# Antibody substitutions against an SCP2 domain-containing protein

The target is an SCP2 domain-containing protein from Deinococcus.

Target sequence: MQRVTPPLRFSAAQLQDVLGRVYAEVGDEPQAAVLGTRRLTLAFAFSEPELHLTVDGRSGQAVVRVGADAPAPDLTFYLAGENIDRFWRGDLNPLTALAAGQLRIEGPLLTALALAPALPALQARYRDLTAVWRAPPR

Starting antibody Fv, numbered sequentially along each chain: VH: QVQLQQSGAELVKPGASVKISCKASGVTFTSSVMNWVKQRPGKGLEWIGQIFIGFDLINYNGKFKGKATLTADKSSSTAYMQLSSLSSEDSAVYFCARVDLGSVRPAMDYWGQGTSVTVSS VL: DIQMTQTTSSLSASLGDRVTISCRASQDVNNYLNWYQQKPDGTVKLLIYYASSLYSGVPSRFSGSGSGTDYSLTISNLEQEDIATYFCQQYYSNVLTFGGGTKLEIK

All structures and outcomes here are computed predictions, not laboratory measurements.

## Candidate 1

Are heavy-chain Arg105→Lys and Pro106→Asn likely to hurt the interaction?

Prediction: Yes, they likely hurt it.

In the starting CDR-H3, Arg105 forms a salt bridge with target Asp74 and hydrogen-bonds to the target's Arg38 backbone, while Pro106 rests against target Leu110. The variant cannot be placed reliably, so its contacts are unknown. The start remains the working design.

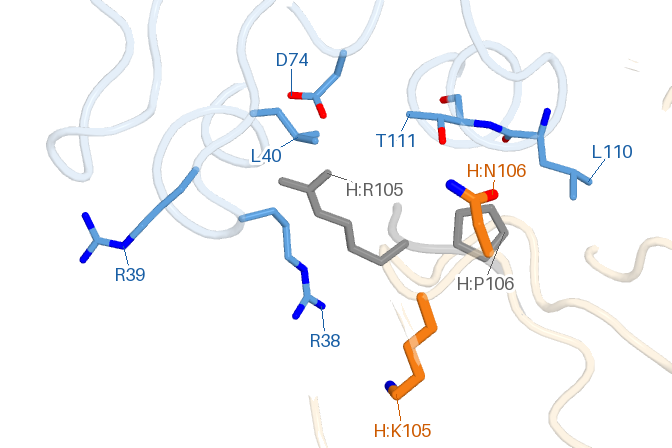
Heavy-chain Arg105→Lys and Pro106→Asn overlaid on the earlier pose near target Arg38, Asp74 and Leu110, with old side chains gray, new ones orange and target residues blue. In every panel, a dashed line is a polar contact in that particular model; only those that persist from model to model count as bonds in the text.

## Candidate 2

Does the heavy-chain Phe55→Tyr variant hold the target as well as before?

Prediction: Yes, about as well.

This CDR-H2 ring keeps target Ala116 but trades Leu95 for Leu113, whose backbone it also hydrogen-bonds. Heavy-chain Val104 loses target Ala114. Gains and losses may cancel, and Phe55 stays.

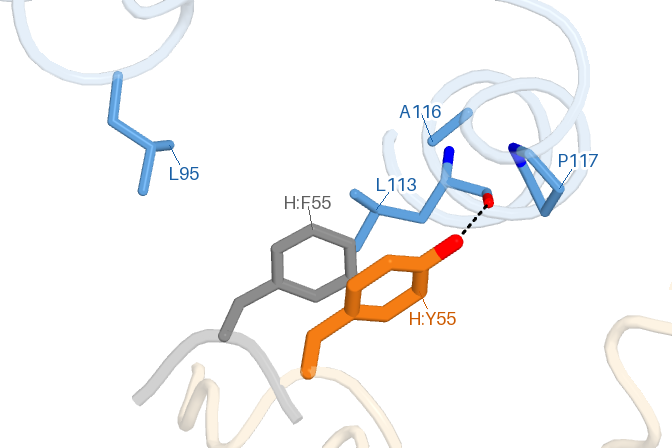
Heavy-chain Phe55→Tyr beside target Leu95, Leu113 and Ala116.

## Candidate 3

Do heavy-chain Phe52→Tyr and light-chain Asn30→Ser raise binding?

Prediction: They don't; they lower it.

Phe52 lies against target Leu109, Leu110 and Leu113, and Asn30 hydrogen-bonds to the target's Pro73 backbone. A hydroxyl may suit those leucines poorly, or serine may be too short, but no dependable structure emerges to tell. Neither is kept.

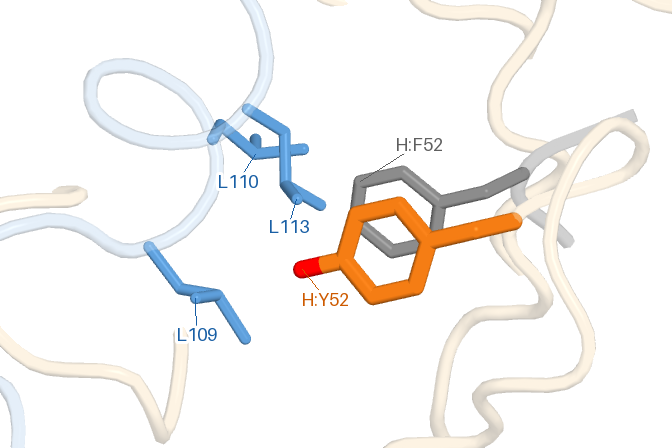
Heavy-chain Phe52→Tyr beside target Leu109, Leu110 and Leu113.

## Candidate 4

Would heavy-chain Phe55→Ile and light-chain Tyr32→Ile compromise the binder's hold?

Prediction: Yes, they likely would.

Phe55 touches target Leu95 and Ala116. Tyr32, in CDR-L1, hydrogen-bonds to target Asp74 and leans on Pro108. Isoleucine offers neither ring nor hydroxyl, but the new pose is uncertain and neither substitution can be blamed alone. Both are dropped.

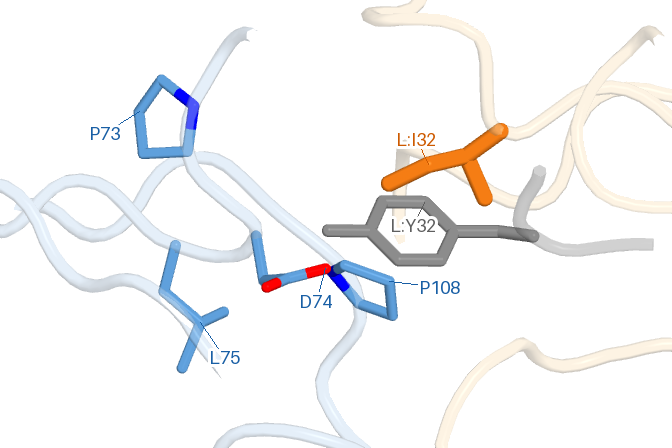
Light-chain Tyr32→Ile near target Asp74 and Pro108.

## Candidate 5

Is the binder improved by light-chain Tyr32→Ile and Asn94→Leu?

Prediction: It appears not; binding worsens greatly.

Asn94, in CDR-L3, touches target Leu109 and hydrogen-bonds to its backbone. Replacing it along with Tyr32 may strip the light chain of polar anchors, though the new contacts are unresolved. The working design stands.

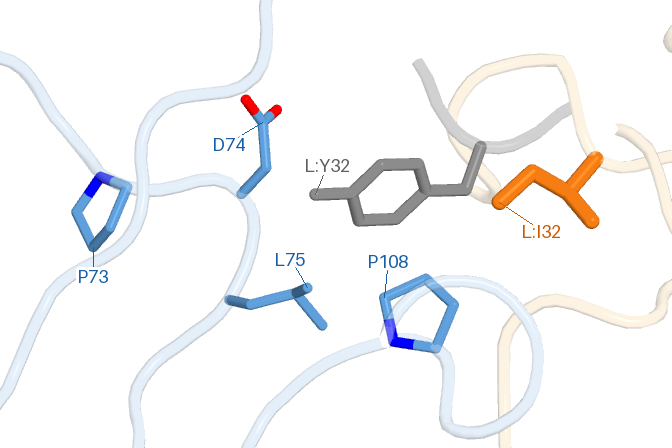
Light-chain Tyr32→Ile with target Pro73, Asp74, Leu75 and Pro108.

## Candidate 6

Are heavy-chain Leu101→Tyr and light-chain Tyr92→Phe likely to hurt the interaction?

Prediction: Yes, they probably weaken it.

Leu101 fits against target Leu113 and Ala114, whereas Tyr92 only grazes target Gly107 and Pro108. A bulkier residue at 101 might crowd the target helix, but the paired variant gives no trustworthy pose to check. Neither is kept.

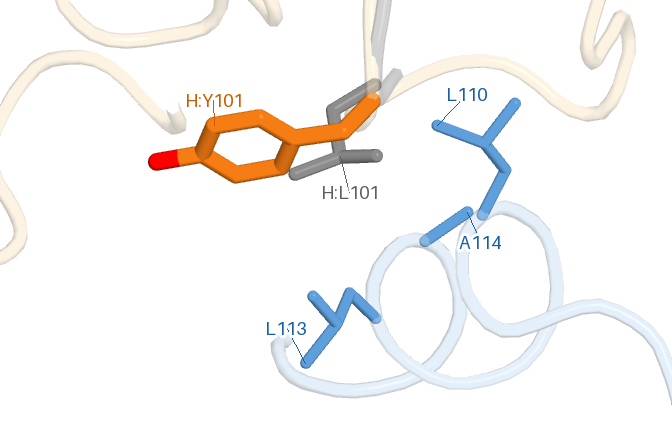
Heavy-chain Leu101→Tyr overlaid on the earlier pose near target Leu110, Leu113 and Ala114.

## Candidate 7

Does the heavy-chain Leu57→Phe variant hold on as well as before?

Prediction: Yes, and even better.

Leucine at this CDR-H2 position contacts target Leu95; phenylalanine also reaches Leu109. The larger ring plausibly covers more of this hydrophobic patch. Phe57 enters the working design.

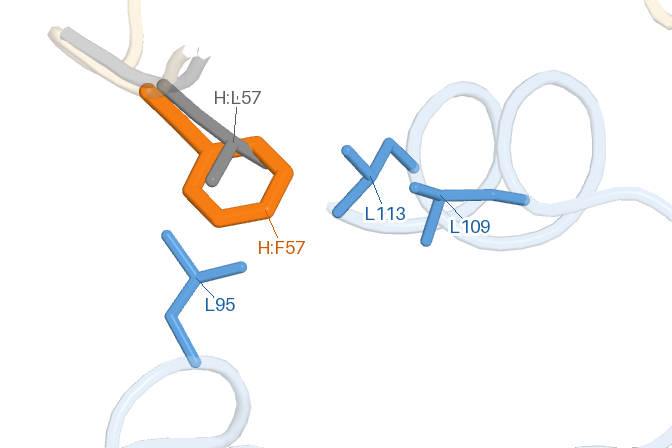
Heavy-chain Leu57→Phe beside target Leu95 and Leu109.

## Candidate 8

With Phe57 in place, does heavy-chain Phe55→Tyr raise binding?

Prediction: It doesn't; binding is about flat.

Tyrosine keeps target Leu95 and Leu113 and hydrogen-bonds to the latter's backbone, but loses Ala116. Heavy-chain Asn59 picks up target Leu109. The new bond may only repay the cost of taking the hydroxyl out of water. Phe55 stays.

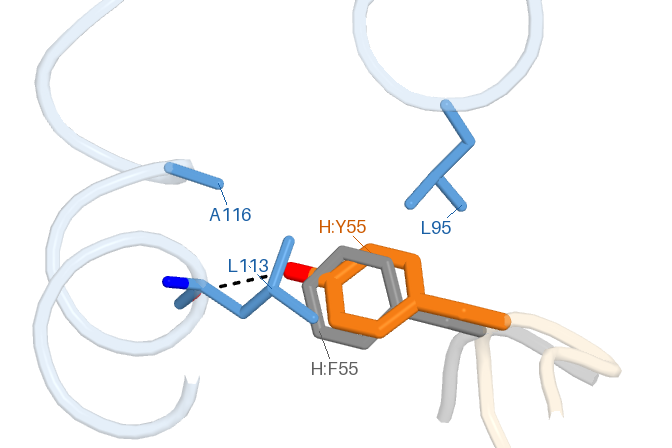
Heavy-chain Phe55→Tyr among target Leu95, Leu113 and Ala116.

## Candidate 9

Would heavy-chain Phe57→Tyr and Val104→Thr compromise the hold?

Prediction: Unlikely; it probably stays about the same.

Tyr57 keeps target Leu95 but loses Leu109. Thr104 still touches target Arg38 but gives up Leu40 and a backbone hydrogen bond to Thr111. The backbones of heavy-chain residues 101, 103 and 104 now bond to target Arg38, perhaps compensating. Neither substitution is adopted.

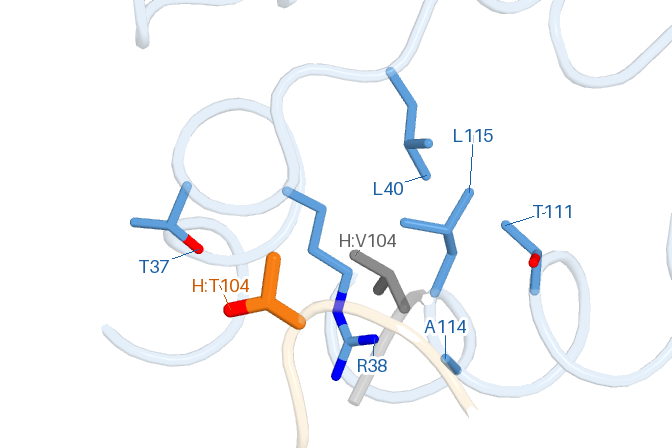
Heavy-chain Val104→Thr near target Arg38, Leu40 and Thr111.

## Candidate 10

Is the binder improved by heavy-chain Phe52→Ile?

Prediction: It appears so.

Isoleucine keeps target Leu110 and Leu113 but releases Leu109. Elsewhere, heavy-chain Phe55 and Leu101 and light-chain Tyr91 lose target Ala116, Ala114 and Pro108, respectively. These losses do not explain the gain; a smaller, branched side chain may simply fit more comfortably. Ile52 joins the working design.

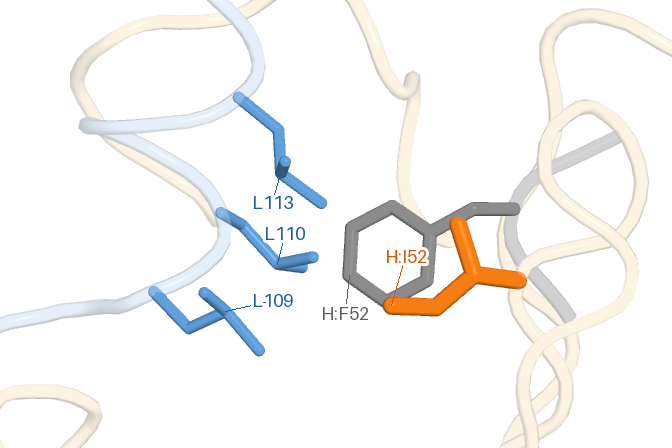
Heavy-chain Phe52→Ile beside target Leu109, Leu110 and Leu113.

## Candidate 11

Is light-chain Asn94→Tyr likely to hurt the interaction?

Prediction: No, it probably stays much the same.

In the working design, Asn94 now only brushes target Leu109. Tyrosine settles against it and hydrogen-bonds to the target's Ile105 backbone, without evident benefit. Asn94 stays.

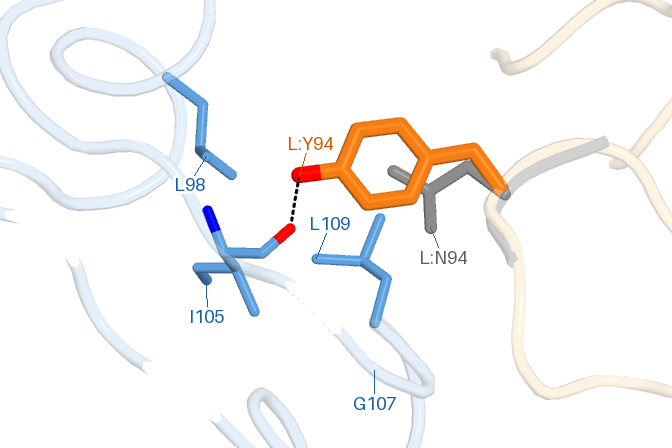
Light-chain Asn94→Tyr near target Ile105 and Leu109.

## Candidate 12

With heavy-chain Phe55→Trp and light-chain Tyr32→Gly, does the binder hold on as well as before?

Prediction: Yes, about as well.

Tryptophan adds target Ala116 to Leu95 and Leu113, while glycine abandons target Asp74 and Pro108. Light-chain Tyr91 shifts from target Leu110 to Pro108, and heavy-chain Leu101 picks up Leu110. The added packing may offset losing Tyr32. Neither is kept.

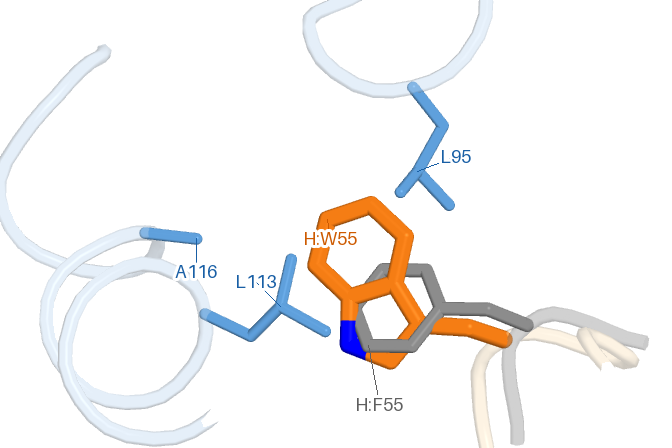
Heavy-chain Phe55→Trp beside target Leu95, Leu113 and Ala116.

## Candidate 13

Do heavy-chain Phe55→Tyr and Ser103→Asp raise binding?

Prediction: They do.

Ser103 merely skims target Leu110 and Ala114, whereas the negatively charged aspartate forms a salt bridge with target Arg38. Nearby, heavy-chain Leu101 gains target Leu110, and Val104 gains target Ala114 and Leu115. Tyr55 keeps phenylalanine's contacts. Since Tyr55 alone changed little earlier, Asp103 is the likelier cause, though it is never tested alone. Both join the working design.

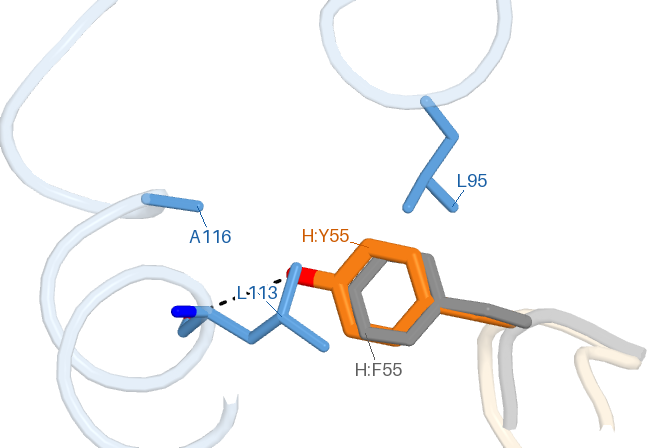
Heavy-chain Phe55→Tyr with target Leu95, Leu113 and Ala116.

## Candidate 14

Would heavy-chain Pro106→Val compromise the hold?

Prediction: Yes, likely severely.

Valine touches target Leu110 as proline does, but heavy-chain Val104 loses target Leu40, Leu115 and its backbone hydrogen bond to Thr111. This suggests that proline's rigid ring shapes CDR-H3 so that nearby residues can engage. Pro106 stays.

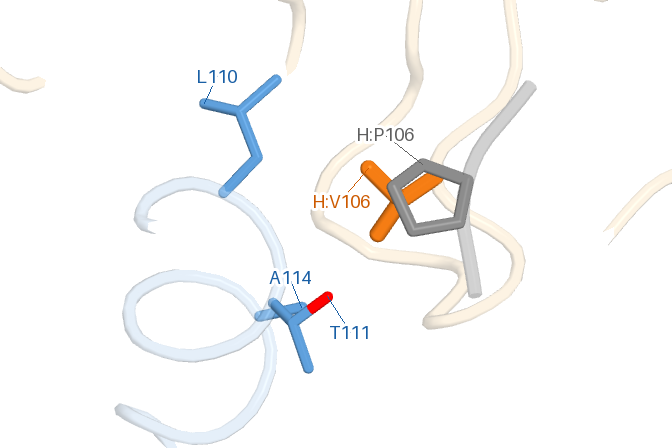
Heavy-chain Pro106→Val near target Leu110, Thr111 and Ala114.

## Candidate 15

Is the binder improved by heavy-chain Phe57→Leu?

Prediction: It appears not; little changes.

Phe57 now rests only on target Leu95, and leucine makes glancing contact with Leu95 and Leu109. The ring's earlier advantage may depend on neighbours that have since changed. Phe57 stays.

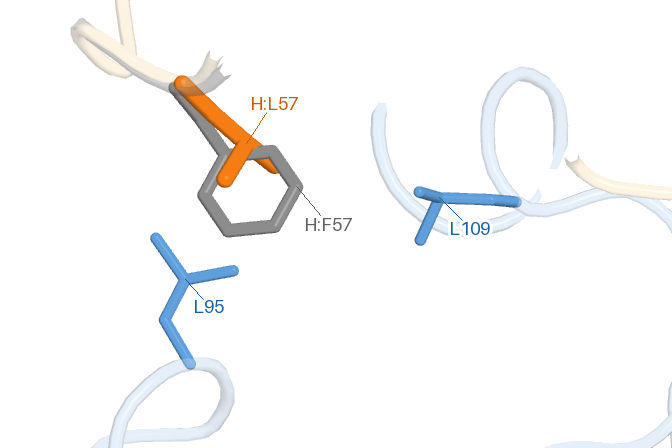
Heavy-chain Phe57→Leu beside target Leu95 and Leu109.

## What this target wants

The best design is candidate 13, predicted to bind far better than the start. It carries heavy-chain Phe52→Ile, Phe55→Tyr, Leu57→Phe and Ser103→Asp, and its interface is modelled with confidence.

Final sequence: VH: QVQLQQSGAELVKPGASVKISCKASGVTFTSSVMNWVKQRPGKGLEWIGQIIIGYDFINYNGKFKGKATLTADKSSSTAYMQLSSLSSEDSAVYFCARVDLGDVRPAMDYWGQGTSVTVSS VL: DIQMTQTTSSLSASLGDRVTISCRASQDVNNYLNWYQQKPDGTVKLLIYYASSLYSGVPSRFSGSGSGTDYSLTISNLEQEDIATYFCQQYYSNVLTFGGGTKLEIK

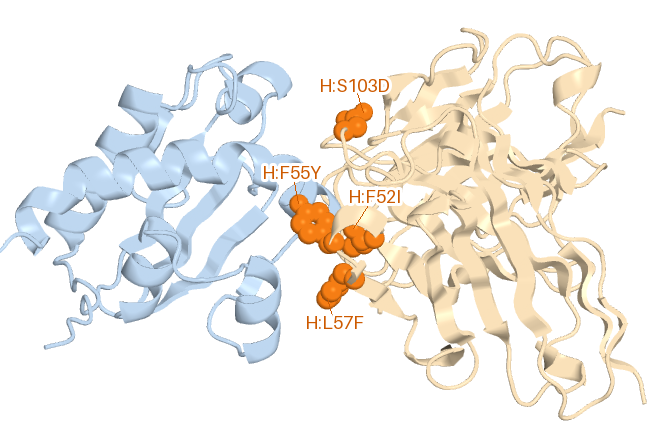
The final complex, with the target pale blue, the binder pale orange and side chains that differ from the start as orange spheres.

The predictions favor hydrophobic cover for target Leu95, Leu110 and Leu113. On the heavy chain, that means isoleucine over an aromatic ring at 52 and an aromatic at 55, alongside the retained Val33 and Leu101. Phenylalanine suits 57, although leucine does about as well in the final setting.

In CDR-H3, they favor an acidic residue at 103 facing target Arg38, at least together with Tyr55, and proline at 106, which seems to seat Val104 against the target. Heavy-chain Arg105 bonds to the backbone of target Arg38 and Arg39, despite the like charge of Arg38 nearby.

On the light chain, Asn30 and Tyr32 hydrogen-bond to target Pro73 and Asp74, while Tyr91, Tyr92 and Asn94 cover target Gly107 to Leu109. Tyr32 is not indispensable, since glycine is tolerated alongside heavy-chain Trp55.

The clearest substitution to avoid is heavy-chain Pro106→Val. The predictions also disfavor the pairs containing light-chain Ile32 or heavy-chain Tyr52, Tyr101 or Lys105, without isolating a culprit. Extra contacts alone do not reliably improve predicted binding; fit and loop shape appear to matter too.